# Editing a minibinder against a DUF4363 family protein

The target is a DUF4363 family protein from *Ammoniphilus* sp. CFH 90114.

Target sequence: MLLVSCVNPFKVPMTEQQDIKSWILKAEKEISKDNWREAQKIGNELSDGWGSIRKRISLNASSDEMTQMDIAIEQFKVYVKEEDKTVALAEVERLKQLWQTLASL

Starting binder: ESPAERHRRLAAAIVRRVADAQGYDADFMVRDFERSLPELFEEDPDPTLSELTLAGFRRQFREGRLVRREAAAA

All structures and outcomes here are computed, not measured.

## Helix 3 and its neighbors

The first step changes binder leucine 49 to tyrosine, in helix 3. Taken alone, this variant may well bind far less tightly than the parent sequence, meaning the best design so far. Leu49 rests against target Gln75 and Tyr79, whereas the variant cannot be reliably placed. A bulky ring perhaps fits poorly here.

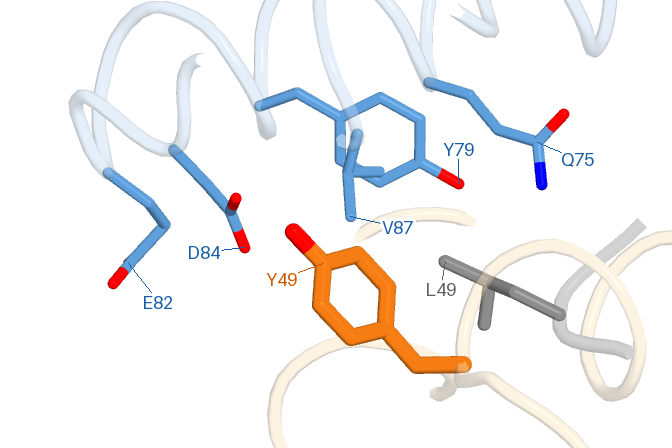
Leucine 49 to tyrosine, with the old side chain gray, the new one orange, and target Gln75, Tyr79 and their neighbors blue. The close-ups each come from a single predicted structure, whose polar contacts are dashed; the text goes by what most predictions agree on, which may be fewer bonds.

Serine 50 to aspartate, next along the helix, is a probable impairment. Both side chains hydrogen-bond to target Gln75. Aspartate adds a salt bridge to target Arg94 but also approaches target Glu91, so repulsion may outweigh the new attraction.

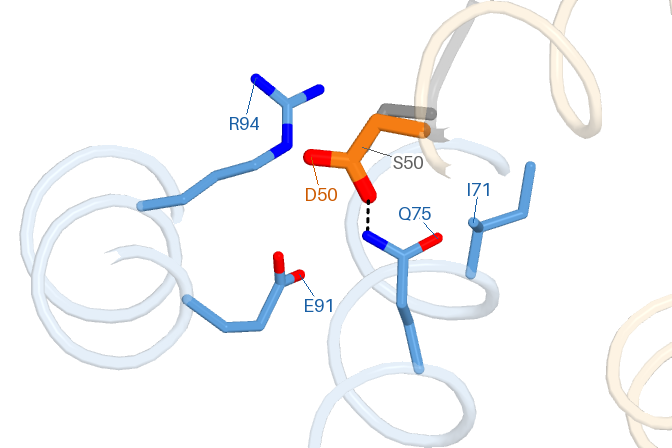
Serine 50 to aspartate, with target Gln75, Glu91 and Arg94.

For this binder, isoleucine 14 to phenylalanine in helix 1, with leucine 54 to tyrosine in helix 3, is predicted to hinder binding greatly. In the parent sequence, Ile14 meets target Gln75, and Leu54 nestles against target Thr67, Gln68 and Ile71. The variant gives no trustworthy complex; either ring could be crowding the interface.

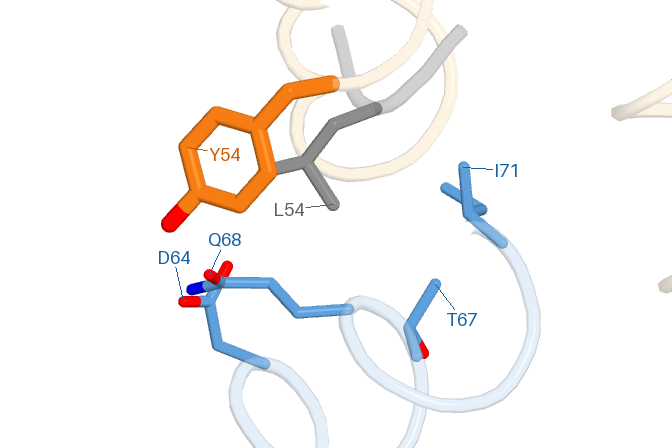
Leucine 54 to tyrosine, overlaid on the earlier pose, with target Thr67, Gln68 and Ile71.

The next step pairs leucine 49 to phenylalanine with arginine 58 to leucine, both in helix 3. The predicted call is reduced binding. Phe49 makes no lasting contact, and Leu58 trades a salt bridge with target Asp64 for a glancing touch on target Thr67. The binder shifts, separating its Ser50 from target Gln75 and its Thr53 from target Ile71. The starting design remains the parent sequence.

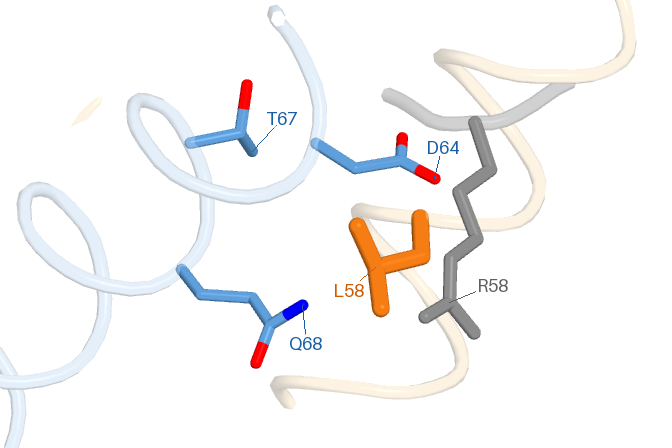
Arginine 58 to leucine, with target Asp64, Thr67 and Gln68.

## Around target Tyr79

Leucine 10 to arginine, in helix 1, comes with leucine 49 to aspartate. Set against the parent sequence, this variant is predicted to be a much stronger binder. Where Leu10 leans on target Val78, Arg10 lies against target Tyr79 and forms salt bridges with target Glu82 and Asp84. Asp49 replaces leucine's packing with a hydrogen bond to the same tyrosine.

Arginine plausibly suits this patch because its long stem can pack while its charged tip reaches two acids, though the edits are not tested separately. The gain comes despite binder Arg6, Ser50 and Phe61 losing their respective contacts with target Glu82, Gln75 and Ser63. Both edits carry forward.

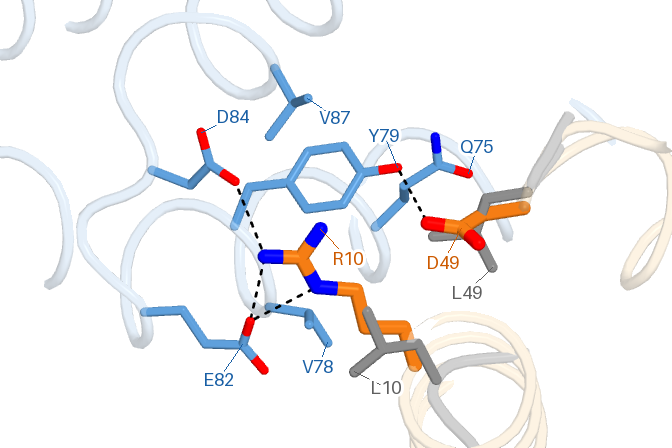
Leucine 10 to arginine and leucine 49 to aspartate, with target Tyr79, Glu82 and Asp84.

## Farther along helix 3

As a variant of the new parent sequence, glutamate 63 to leucine is expected to bind more strongly. Neither residue keeps in touch with the target, so the contacts do not explain the gain. The edit is kept.

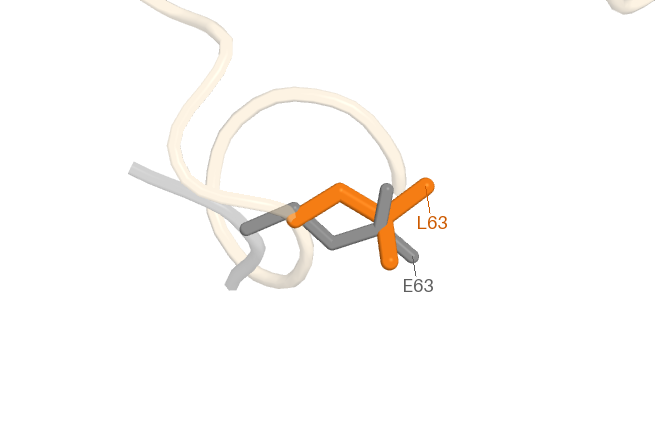
Glutamate 63 to leucine, with no target residue near enough to draw.

## The face of helix 1

On its own, isoleucine 14 to histidine may well make binding far weaker. Ile14 sits against target Gln75, and with histidine the binder finds no dependable placement. A polar ring is probably a poor substitute for a branched hydrocarbon here.

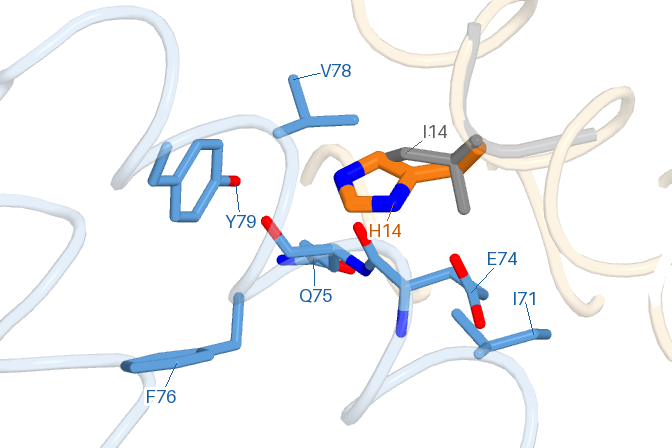
Isoleucine 14 to histidine, overlaid on the earlier pose, with target Glu74, Gln75 and Val78.

Arginine 9 to glutamate is a probable impairment, and a large one. In the current parent sequence, Arg9 forms a salt bridge with target Glu82. Glu9 holds no contact, and the binder moves. Reversing the charge likely removes an anchor, a loss not repaid by binder Arg17 moving away from the like charge of target Lys81.

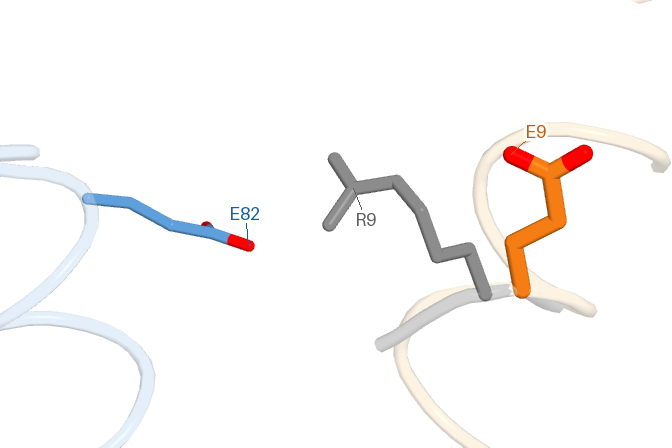
Arginine 9 to glutamate, with target Glu82.

For this binder, arginine 10 to lysine is predicted to hinder binding severely. Arg10 engages target Tyr79, Glu82 and Asp84, while the lysine variant has no convincing bound arrangement. Positive charge alone seems insufficient: arginine's broad, flat guanidinium group may span the two acids in a way that lysine's single amine cannot.

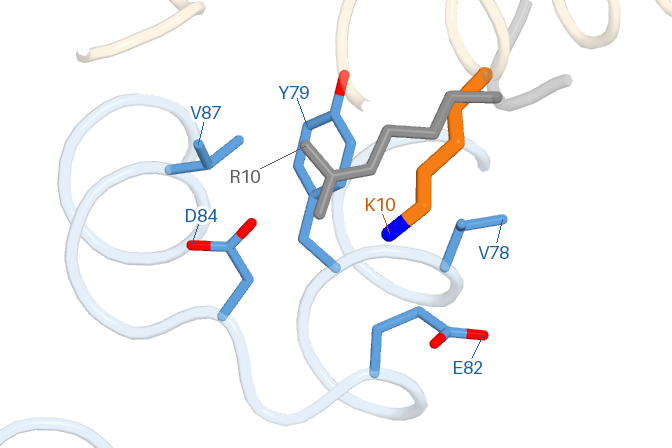
Arginine 10 to lysine, with target Tyr79, Glu82 and Asp84.

The next step combines isoleucine 14 to valine with arginine 17 to histidine. The prediction is reduced binding. Val14 touches target Ile71, Glu74 and Gln75, and binder Arg10 gains contact with target Val78. His17 still meets target Glu74, but lacks arginine's salt bridge to it and packing on Val78. Those losses may outweigh the relief from repulsion by target Lys77 and Lys81, although the valine could also contribute.

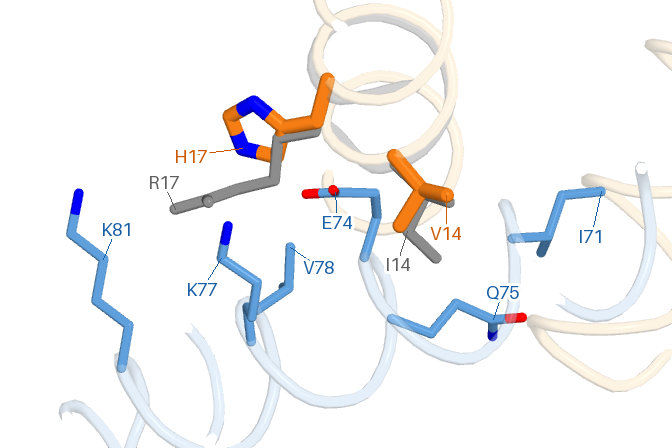
Isoleucine 14 to valine and arginine 17 to histidine, with target Glu74, Gln75 and Val78.

With isoleucine 14 to glutamate and glutamine 22 to histidine, the variant is modelled as a far weaker binder than the parent sequence. Gln22 ordinarily lies against target Arg54 and hydrogen-bonds to it, but the variant's placement is too uncertain to show contacts. Burying a charge at binder position 14 or disturbing that hydrogen bond could be responsible.

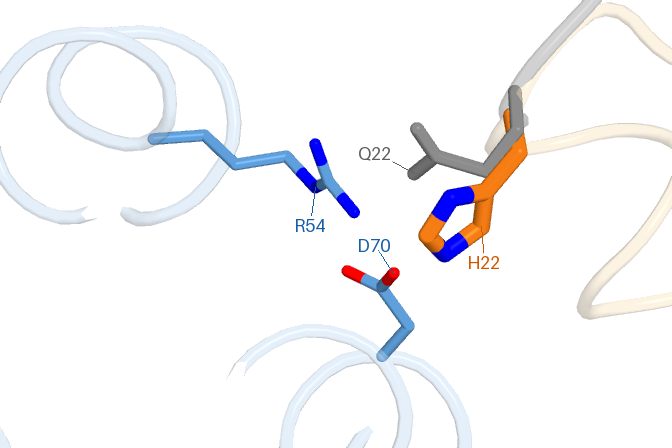
Glutamine 22 to histidine, overlaid on the earlier pose, with target Arg54 and Asp70.

## Across helices 1 and 3

As a variant of the same parent sequence, arginine 9 to threonine with phenylalanine 57 to leucine is expected to bind much more weakly. No reliable complex emerges. Threonine cannot reproduce the salt bridge to target Glu82, and leucine may cover target Thr67 and Ile71 less fully than Phe57 does from helix 3.

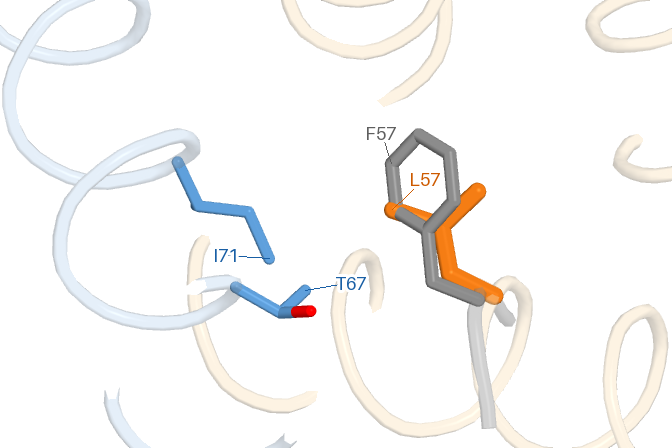
Phenylalanine 57 to leucine, overlaid on the earlier pose, with target Thr67 and Ile71.

Taken together, isoleucine 14 to proline and phenylalanine 57 to methionine may well loosen binding greatly. Both replace packing residues, and the binder's position becomes unclear. Proline lacks the backbone hydrogen that a helix needs and may distort helix 1, while methionine gives up a flat ring against target Thr67 and Ile71.

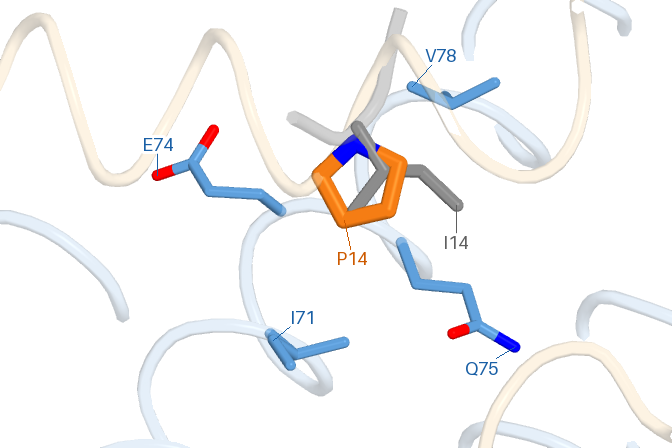
Isoleucine 14 to proline, overlaid on the earlier pose, with target Glu74, Gln75 and Val78.

Aspartate 49 to methionine with threonine 53 to isoleucine, both in helix 3, is a probable improvement. Met49 exchanges the hydrogen bond to target Tyr79 for packing against target Gln75. Ile53 meets target Ile71 as threonine does, but with a wholly nonpolar side chain, and binder Ile14 gains contact with target Glu74. Better hydrophobic packing is a reasonable explanation for the pair, and both edits join the parent sequence.

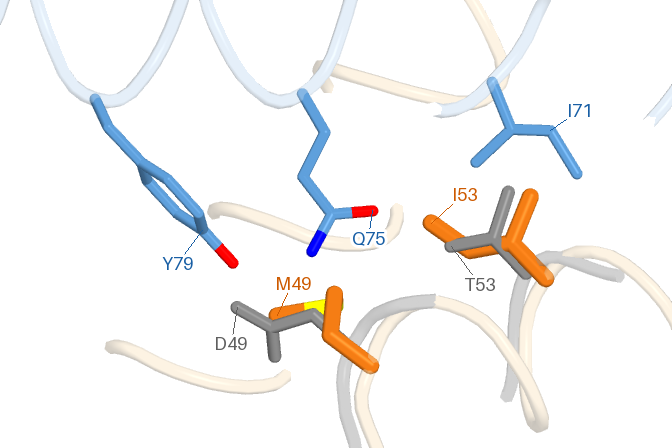
Aspartate 49 to methionine and threonine 53 to isoleucine, with target Ile71, Gln75 and Tyr79.

For this updated binder, isoleucine 14 to valine with arginine 17 to lysine is predicted to hinder binding sharply. Val14 sits against target Val78 and Tyr79, leaving Glu74 and Gln75, and Lys17 pairs with target Glu82 instead of Glu74. Binder Arg9 loses its bridge to Glu82, and binder Arg10 comes off Tyr79. Helix 1 appears to slide along the target, and new contacts from binder Val18, Gln22 and Met49 seem not to compensate.

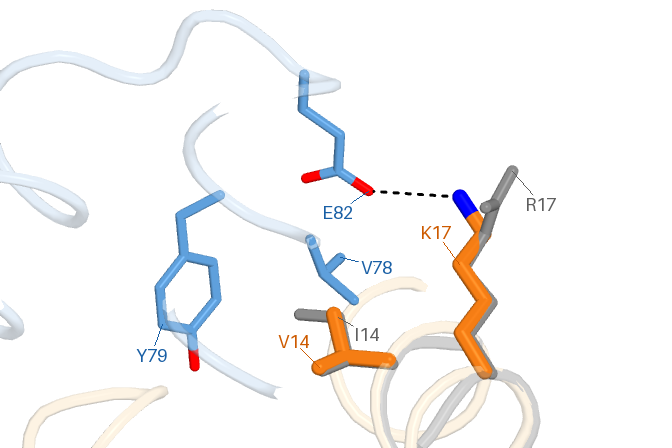
Isoleucine 14 to valine and arginine 17 to lysine, with the old binder overlaid on the new pose beside target Val78, Tyr79 and Glu82.

Another step pairs arginine 10 to glycine with leucine 54 to isoleucine. The predicted call is greatly reduced binding. The variant cannot be positioned with confidence. Glycine has no side chain to reach target Glu82 and Asp84, and isoleucine's branching near the backbone may alter the fit against target Thr67, Gln68 and Ile71.

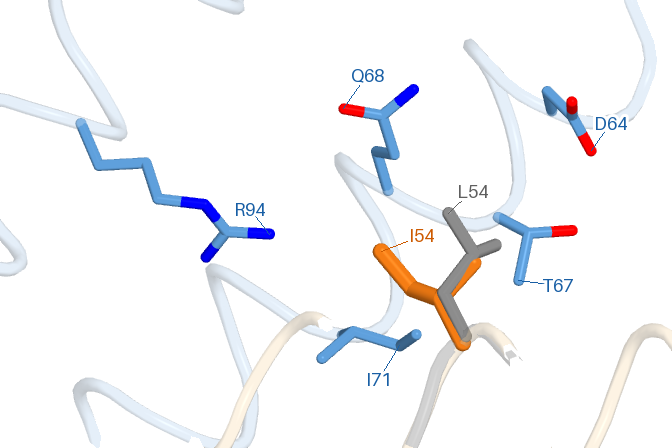
Leucine 54 to isoleucine, overlaid on the earlier pose, with target Thr67, Gln68 and Ile71.

The arginine 9 to asparagine variant, set against the parent sequence, is computed to be a far weaker binder. The short, neutral side chain loses the bridge to target Glu82 and finds no lasting partner. This suggests that removing the arginine is costly even without reversing its charge.

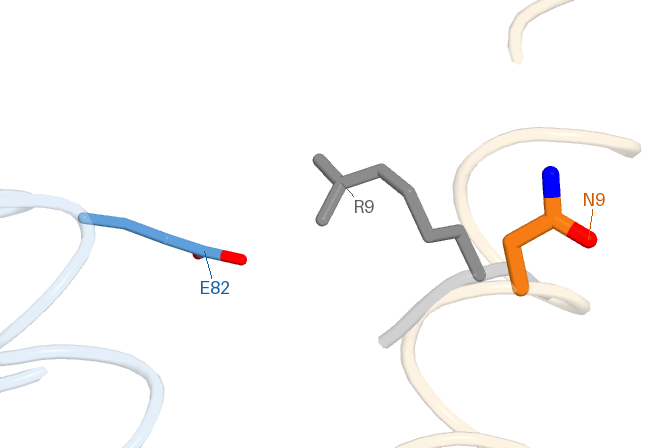
Arginine 9 to asparagine, with target Glu82.

## The whole interface

The best design carries Arg10, Met49, Ile53 and Leu63. It has a confidently modelled interface and is predicted to bind far better than the start.

Final binder: ESPAERHRRRAAAIVRRVADAQGYDADFMVRDFERSLPELFEEDPDPTMSELILAGFRRQFRLGRLVRREAAAA

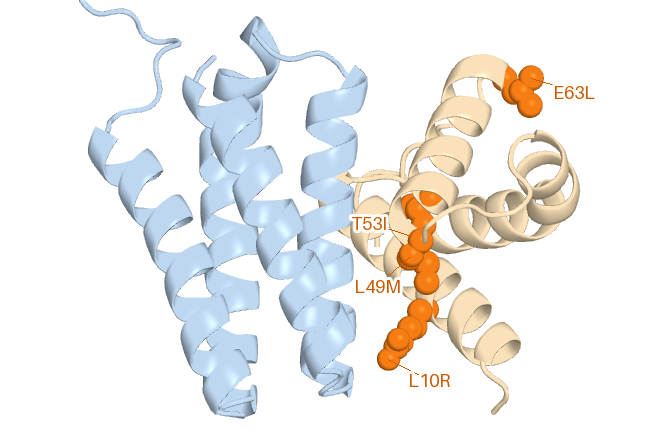
The final complex, with the target pale blue, the binder pale orange and side chains that differ from the start as orange spheres.

The predictions favor arginines at binder positions 9 and 10, facing the target's acidic Glu82 and Asp84 patch. They also favor nonpolar packing from binder Ile14, Val18, Met49, Ile53, Leu54 and Phe57 along the target helix from Thr67 to Val78. Around that core, binder Arg17, Gln22 and Arg58 retain polar links to target Glu74, Arg54 and Asp64, respectively. Binder Leu63 is favored without an evident contact.

On the binder, the predictions argue against replacing Arg9 or Arg10, even with lysine at 10, against rings at 14 or 49, and against aspartate at 50. Positions 17, 22, 54, 57 and 58 change only in paired edits, so the case for preserving each is less certain.